# Tuning a minibinder against a transcription elongation factor

The target is a transcription elongation factor from Alphaproteobacteria, or possibly one domain of it.

Target sequence: MASERSAAELDQDPLIVADGRQSDAAAALQRGVCRTLRAFGHSVITELPLANGRRADVVALSASGDIMIVEIKSCLTDYRTDGKWHEYLDFCDRLYFAVSADFPNEVIPERAGLILADRYGAELVREPTEERLNAARRKTMMLCFARAAALRLQHHLDPGCGLRS

The site includes two strands, Leu116–Asp118 and Gly121–Val125, joined by a turn carrying Arg119 and Tyr120. Nearby, the Ala101–Pro104 loop leads into helical Asn105 and Glu106. An 84-residue minibinder meets this surface with its second and third helices.

Starting binder: GIRALKELAKQLVEATKGTHKTFAARFRHLLKSFQHIEAMGDTPEAEADAEETAKIFQRVIARFARKLKREAETGESGDDDDAD

Modelled complex:
């Protein structure tokens, strides 16, 4: 049986809790983005809480330590209502928006890159303006990524202590 | 069917890759989607995905056609695909 302490406590940890309001359309785009980033050899994590209180949809970490954030916009309304996308720039070297192939009349800021996605994969359209994180911010993001990944893995592997008996 | 859509997507990639890079990327992405759906076999999920993807493909084709019409009217051409 699962440990009374471990399962309940871990379910409340913000590093583990996924955004329950993600639409089916956004989830499909996220899947394709993550599959493609992994195929390029990057480590990926989804729904990562950032120090400024925002939650990044996808964070990718390259083998050389490059940090990319991909924000999923499944429709124009999602994009138009997110007036704070600039706040992600302090947490990555490159910021992308991922949208469906028919995302019409899109005014994606030139500062950000553009990715087309569906549930099967993704295609890069435009690279963003790169602005490299300084060493302190890079270290902070790498720790955030690693701690969240390790916690989620351990939670998946050992959600309780039922095996002790 | 899906075979015909896949072949049209291939042709559109070739037709756009030297002149309209953003549309080329859109058609390449859709080609890969049709390839994945084709590999799923004859399932309800594959059929639904094919229908959804075909609707998206038709919309992208329509946008490309409008861009070409505008280019013919203005004399402009090329890689400004995001202005459709």
């Amino acid at each position: 049986m699962a440990s009374e302490r471990s399962a309940a406590e871990l379910d409340q940890d913000p590093l583990i809790v996924a955004d329950g309001r993600q639409s089916d359309a956004a989830a499909a785009l996220q899947r394709g983005v993550c599959r493609t980033l992994r195929a390029f050899g990057h480590s990926v994590i989804t729904e990562l809480p950032l120090a400024n209180g925002r939650r990044a949809d996808v964070v990718a970490l390259s083998a050389s330590g490059d940090i990319m954030i991909v924000e999923i916009k499944s429709c124009l309304t999602d994009y138009r209502t997110d007036g704070k996308w600039h706040e992600y720039l302090d947490f990555c070297d490159r910021l992308y928006f991922a949208v469906s192939a028919d995302f019409p009349n899109e005014v994606i800021p030139e500062r950000a890159g553009l990715i087309l996605a569906d549930r099967y994969g993704a295609e890069l359209v435009r690279e963003p303006t790169e602005e490299r994180l300084n060493a302190a911010r890079r270290k902070t993001m790498m720790l955030c990524f690693a701690r969240a990944a390790a916690l989620r893995l351990q939670h998946h592997l050992d959600p309780g202590c039922g095996l002790r008996s | 069917g899906i075979r015909a859509l896949k072949e049209l997507a291939k042709q559109l990639v070739e037709a756009t890759k030297g002149t309209h890079k953003t549309f080329a990327a859109r058609f390449r992405h859709l080609l890969k989607s049709f390839q994945h759906i084709e590999a799923m076999g004859d399932t309800p999920e594959a059929e639904a995905d094919a229908e959804e993807t075909a609707k998206i493909f038709q919309r992208v084709i329509a946008r490309f056609a409008r861009k070409l019409k505008r280019e013919a009217e203005t004399g402009e051409s090329g890689d400004d695909d995001d202005a459709d």

Residues named below are the target's if numbered above 100, and otherwise the binder's. All structures, and all gains, losses or ties in affinity, are computed rather than measured. Each mutant is built on and compared with the baseline, the best design so far.

## Asp49→Glu

Asp49, on the third helix, forms a salt bridge with Arg119 and both hydrogen-bonds to and rests against Tyr120. What does a longer acid do here?

Predicted affinity falls sharply, and the model cannot place the binder reliably. The charge is unchanged, so the extra reach or flexibility may be responsible.

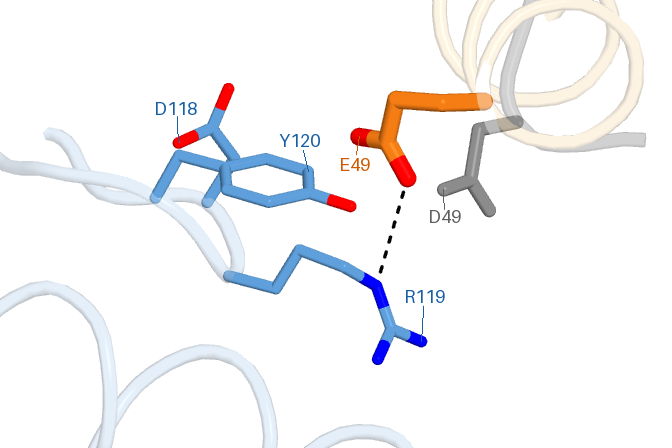
Asp49→Glu near target Asp118, Arg119 and Tyr120, with the old side chain gray, the new one orange and target residues blue. These views use one predicted model apiece and draw its polar contacts as dashes; only those that persist from model to model count as bonds in the text.

## Arg3→Glu/His36→Arg/Asp49→Glu

Arg3 has no lasting target contact, while His36 and Asp49 both touch Tyr120. How does Glu49 fare in this company?

Computed binding goes far down, again without a trustworthy pose. Glu49 did this alone, so we learn little about its companions.

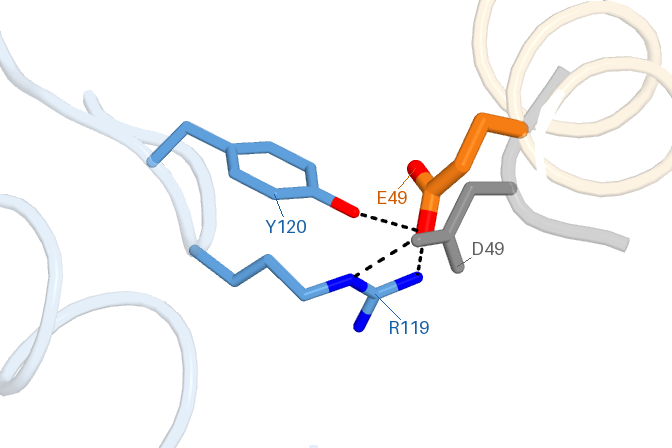
Asp49→Glu beside target Arg119 and Tyr120.

## Ile56→Leu

Ile56 lies against Ala101 and Asp102. Does it matter where its side chain branches?

The swap is expected to reduce affinity. Leucine keeps both partners, but neighboring Arg59 stops packing against Asp102, suggesting that the new shape disturbs the local fit.

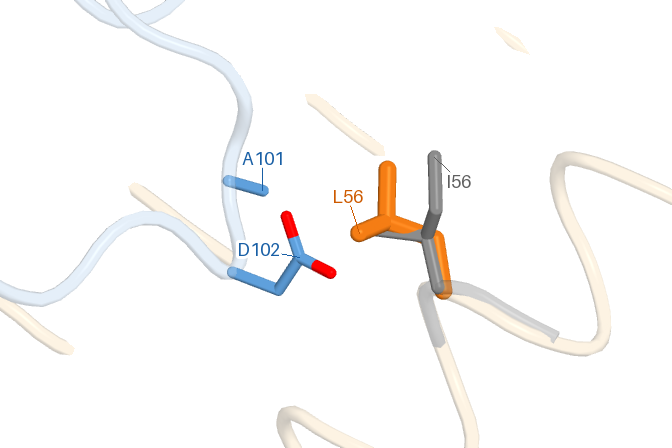
Ile56→Leu with target Ala101 and Asp102.

## His29→Phe/Ser33→Lys/Arg63→Ile

His29 covers Leu116, Ala117, Asp118 and Glu123, Ser33 hydrogen-bonds to Asp118, and Arg63 touches Pro104. What comes of changing all three?

Predicted affinity falls. Phe29 keeps histidine's partners and Lys33 pairs with Asp118, but Ile63 only grazes Asp102. His36 and Ile37 leave Tyr120, and Arg28 loses its salt bridge to Glu123, losses that may outweigh the new charge pair.

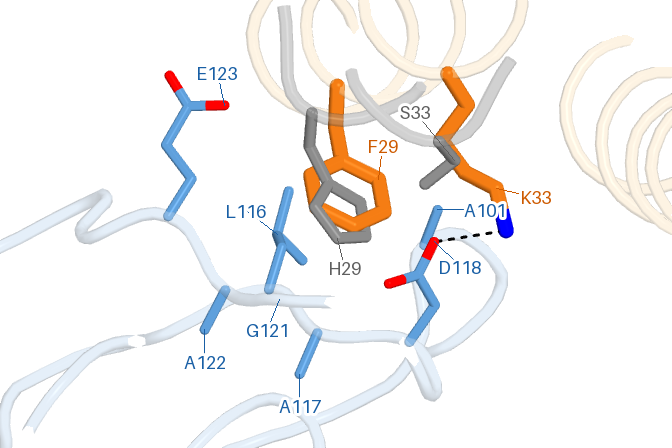
His29→Phe and Ser33→Lys by target Leu116, Ala117, Asp118 and Glu123.

## Arg26→Lys

Arg26, on the second helix, hydrogen-bonds to the Ala101 backbone and leans on Leu116. Are the two basic residues interchangeable?

Lysine is expected to enhance affinity, and it enters the baseline. Its contacts match arginine's, so they do not explain the gain. Perhaps the compact amine fits more easily beside the loop.

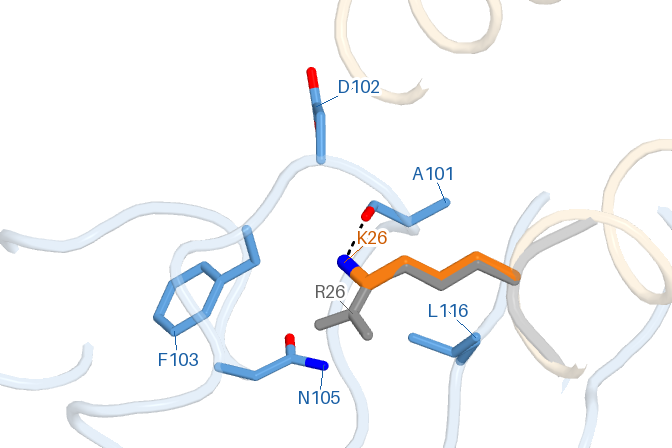
Arg26→Lys near target Ala101, Phe103, Asn105 and Leu116.

## Arg28→Lys/His29→Leu/Lys32→Arg

Arg28 and Lys32 form salt bridges with Glu123, and His29 lies across the strands. How does this cluster respond to rearrangement?

Computed binding goes up, and all three mutations are carried forward. Lys28 touches Glu123 without a salt bridge, while Arg32 both bridges and packs against it. Leu29 adds Ala122 to histidine's partners, and Lys26 gains a hydrogen bond to Asn105. Broader coverage of the strands may help, though no mutation can be singled out.

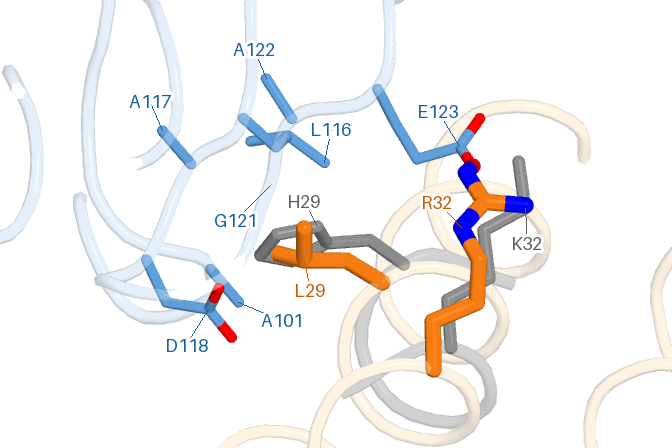
His29→Leu and Lys32→Arg with target Leu116, Ala122 and Glu123.

## Lys26→Glu/Arg32→Phe/Val60→Ala

Lys26 bonds to the Ala101 backbone and Asn105, Arg32 pairs with Glu123, and Val60 touches Ala101 and Asp102. What happens with an acid, a ring and a methyl group in their places?

Predicted affinity falls steeply. Glu26 loses the hydrogen bonds, Phe32 touches Glu123 but cannot pair with its charge, and Ala60 has no stable contact. Each could contribute, and a carboxylate is a poor partner for backbone carbonyls.

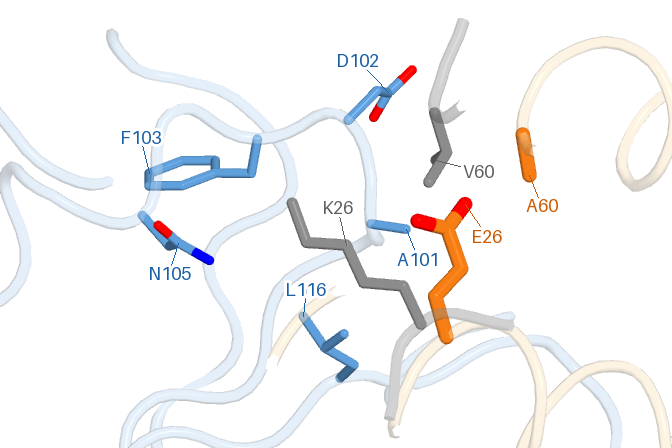
Lys26→Glu and Val60→Ala around target Ala101, Asp102 and Asn105.

## Leu29→His/His36→Arg/Asp49→Tyr

Leu29 spans the strands, His36 touches Tyr120, and Asp49 engages Arg119 and Tyr120. What is the net effect of these replacements?

The trio is expected to enhance affinity and becomes the baseline. His29 now hydrogen-bonds to Glu123 and the Leu116 backbone. Arg36 forms salt bridges with Asp118 and Glu123, while Tyr49 gives up Arg119, bonds to Asp118 and packs against Tyr120. Lys26 trades Asn105 for the Phe103 backbone. The gain plausibly comes from this joint network around the target's acids.

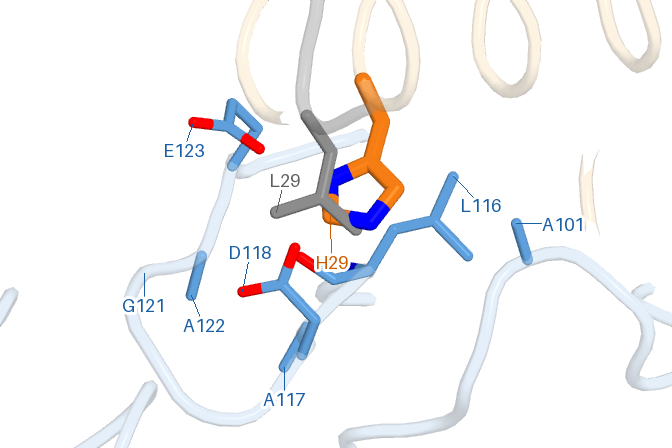
Leu29→His near target Leu116, Ala117, Asp118 and Glu123.

## Tyr49→Lys

Tyr49 hydrogen-bonds to Asp118 and sits against Tyr120. How does a positive charge compare?

Computed binding drops heavily, and no dependable pose emerges. Lysine might in principle pair with Asp118, but it lacks the ring's surface and may be repelled by Arg119.

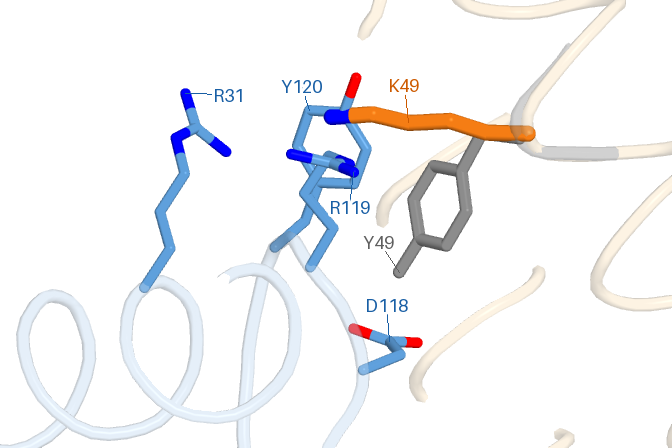
Tyr49→Lys, laid onto the baseline's pose, with target Asp118, Arg119 and Tyr120.

## Lys26→Arg/His29→Leu/Tyr49→Asp

Lys26 bonds to the loop backbone, His29 to Leu116 and Glu123, and Tyr49 to Asp118. How do earlier residues behave in this setting?

They are expected to reduce affinity greatly. Arg26 bonds to Ala101 and Asn105 but not Phe103, Leu29 only packs, and Asp49 engages only Tyr120. Arg36 also loses its Asp118 salt bridge, so the polar network seems to depend on several residues together.

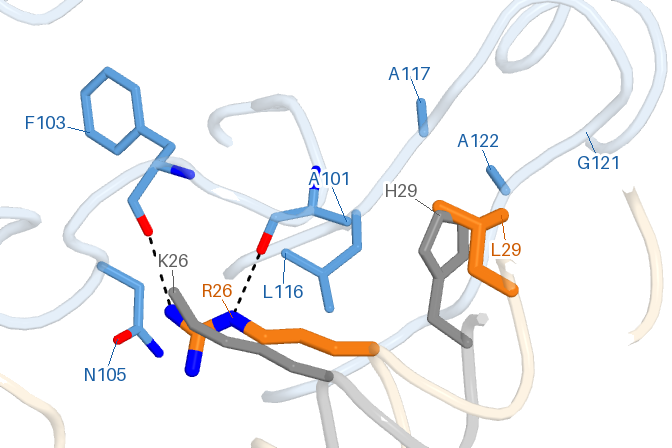
His29→Leu and Lys26→Arg with target Ala101, Asn105, Leu116 and Ala122.

## Lys26→Tyr/Leu30→Ile/Arg36→Thr

Lys26 and Leu30 both touch Ala101, and Arg36 links Asp118 with Glu123. What follows when all three are uncharged?

Predicted affinity falls a long way. Tyr26 reaches Asn105 but loses the backbone bonds, Ile30 slips off Ala101, and Thr36 touches only Tyr120. His29 loses its hydrogen bonds too. The missing polar links are a likely cause.

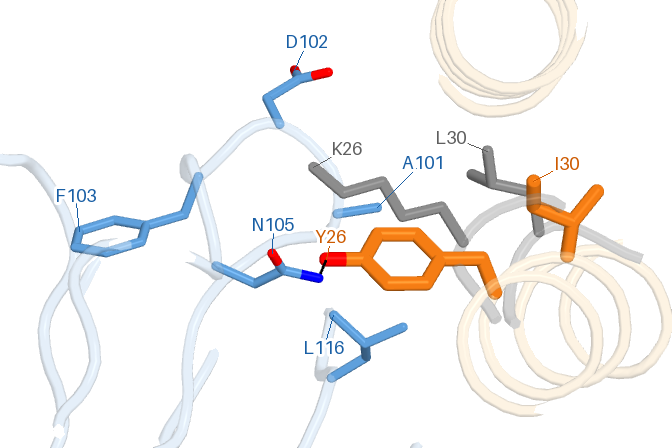
Lys26→Tyr and Leu30→Ile near target Ala101, Phe103, Asn105 and Leu116.

## Lys26→Ile/Arg59→Gln/Asp82→Glu

Lys26 holds the loop backbone and Arg59 pairs with Asp102. In the binder's tail, Asp82 hydrogen-bonds to Asn105 and Glu106, despite sharing the latter's charge. How does this combination fare?

Computed binding goes down sharply. Ile26 packs against Ala101 and Leu116 but has no side-chain donor, Gln59 hardly reaches Asp102, and Glu82 finds no lasting partner. The loop region probably loses support from several directions.

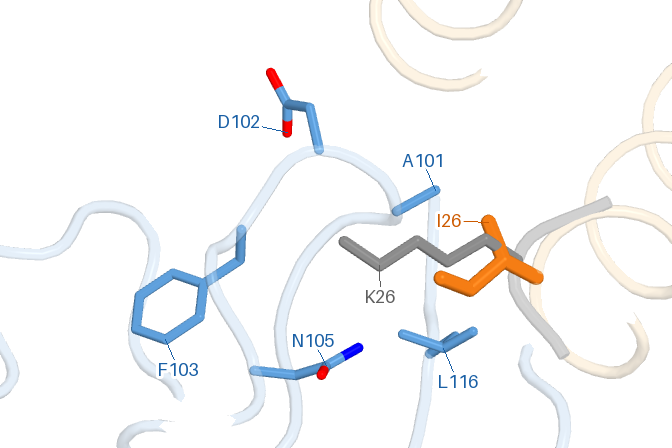
Lys26→Ile beside target Ala101, Phe103 and Leu116.

## Lys26→Phe/Met40→Ala/Tyr49→Arg

Lys26 bonds to Ala101 and Phe103, while Met40 and Tyr49 lie against Tyr120. What does altering both patches do?

A large fall in affinity is predicted, with the binder's placement uncertain. Arg49 may share lysine's difficulty there, but Phe26 and Ala40 could also be responsible.

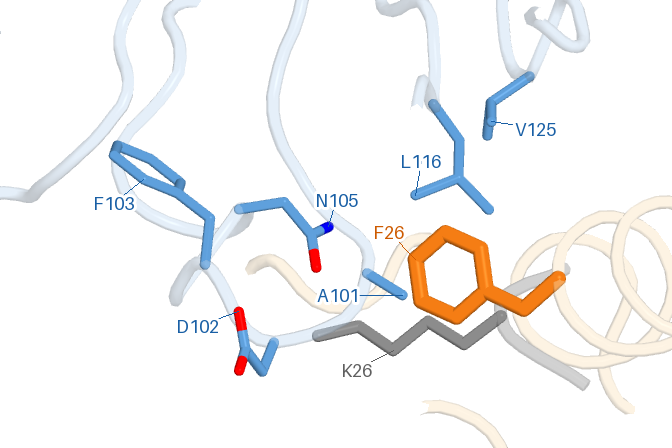
Lys26→Phe near target Ala101, Phe103, Leu116 and Val125.

## Glu45→Asp/Tyr49→Ser/Asp81→Leu

Glu45 hydrogen-bonds to Tyr120, Tyr49 touches both it and Asp118, and Asp81 meets Glu106. What do shorter residues at the turn and a nonpolar one in the tail bring?

Predicted affinity falls. Asp45 only brushes Tyr120, Ser49 bonds to it but leaves Asp118, and Leu81 has no steady partner. Thinner packing around Tyr120 may account for some of the loss.

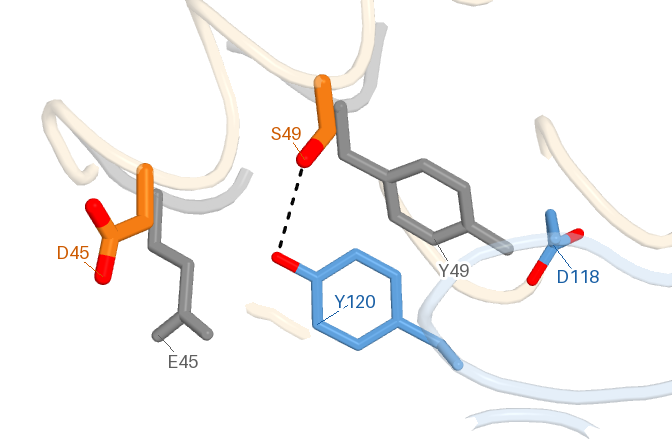
Tyr49→Ser and Glu45→Asp with target Asp118 and Tyr120.

## His29→Leu/Arg36→His/Asp82→Glu

His29 and Arg36 make polar links to the strands, and Asp82 bonds to Asn105 and Glu106. With Tyr49 retained, what do these substitutions do?

Computed binding goes down substantially. Leu29 packs broadly without hydrogen bonds, His36 keeps only Tyr120, and Glu82 scarcely meets Glu106. Lys26 also releases Phe103. Tyr49 apparently cannot make up for these losses.

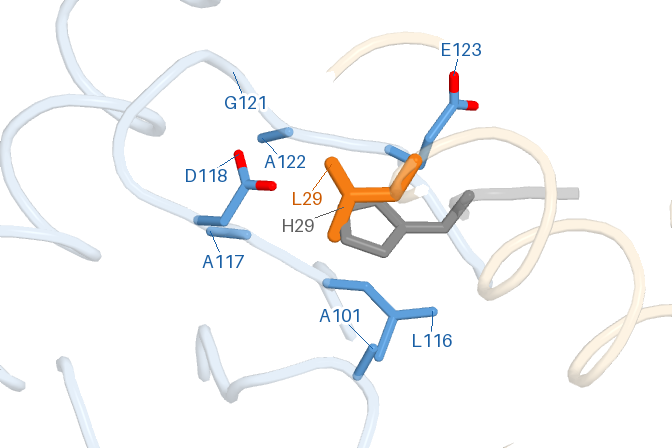
His29→Leu against target Leu116, Ala117, Ala122 and Glu123.

## Ser33→Asn/Arg36→His/Tyr49→Asp

Ser33, Arg36 and Tyr49 all engage Asp118. How does a different set of polar groups compare?

This mutant is expected to reduce affinity markedly. Asn33 keeps the hydrogen bond and Asp49 regains Arg119, but His36 forms no salt bridge. His29 switches its hydrogen bonding from Leu116 and Glu123 to Asp118. The earlier arrangement around the acids seems worth more than the recovered Arg119 pair.

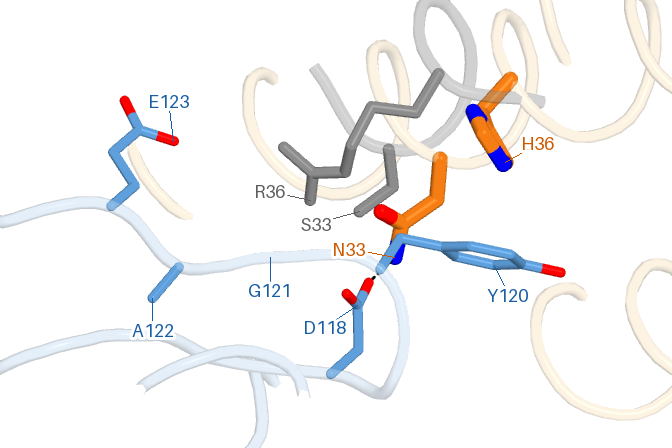
Arg36→His and Ser33→Asn near target Asp118, Tyr120 and Glu123.

## Arg36→Tyr/Met40→Phe/Arg63→Gln

Arg36 pairs with the strand acids and, like Met40, touches Tyr120. Arg63 bonds to the Asp102 backbone. What do two rings and an amide offer?

Predicted affinity falls. Both rings meet Tyr120 and Gln63 keeps the backbone bond, but position 36 loses its salt bridges and His29 its bond to Leu116. Aromatic packing probably does not replace the charge pairing.

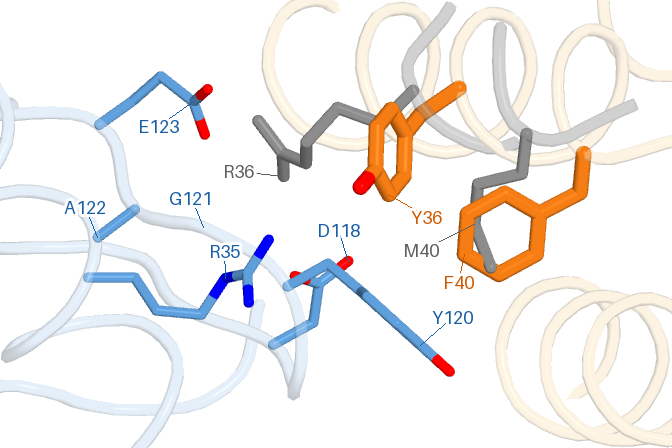
Arg36→Tyr and Met40→Phe with target Asp118, Tyr120 and Glu123.

## What this target wants

The best design is the baseline established by Leu29→His/His36→Arg/Asp49→Tyr. Relative to the start, it carries Arg26→Lys/Arg28→Lys/Lys32→Arg/His36→Arg/Asp49→Tyr. Its predicted affinity is much higher, and its interface is modelled with confidence.

Final binder: GIRALKELAKQLVEATKGTHKTFAAKFKHLLRSFQRIEAMGDTPEAEAYAEETAKIFQRVIARFARKLKREAETGESGDDDDAD

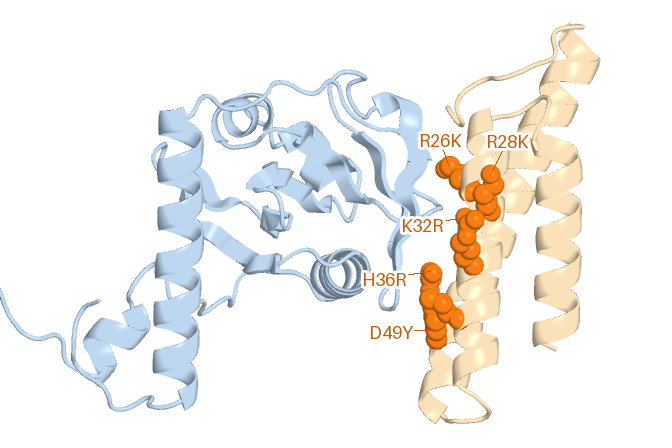
The final complex, with the target pale blue, the binder pale orange and side chains that differ from the start as orange spheres.

At the target's loop, the predictions favor Lys26, a compact positive donor for the Ala101 and Phe103 backbone. They also favor Ile56 over leucine. Nonpolar Leu30 and Val60 add packing, and Arg59 and Arg63 engage Asp102, although these were changed only in groups.

Along the strands, the predictions favor donors and positive charge facing Asp118 and Glu123: His29, Ser33 and Arg36, with Arg32 alongside. Leucine at 29 belonged to an earlier gain, but both mutants restoring it after Arg36 and Tyr49 arrived did worse. At the turn, Tyr49 supplies a hydroxyl for Asp118 and a ring for Tyr120, supported by Met40 and Glu45.

The clearest things to avoid are glutamate and lysine at 49, each of which alone sharply lowered computed binding in the design tested. Mutants that replaced Lys26 or Arg36 also consistently fared worse, though always with other mutations present. Overall, the predictions favor keeping the polar network intact over trading it for nonpolar contact.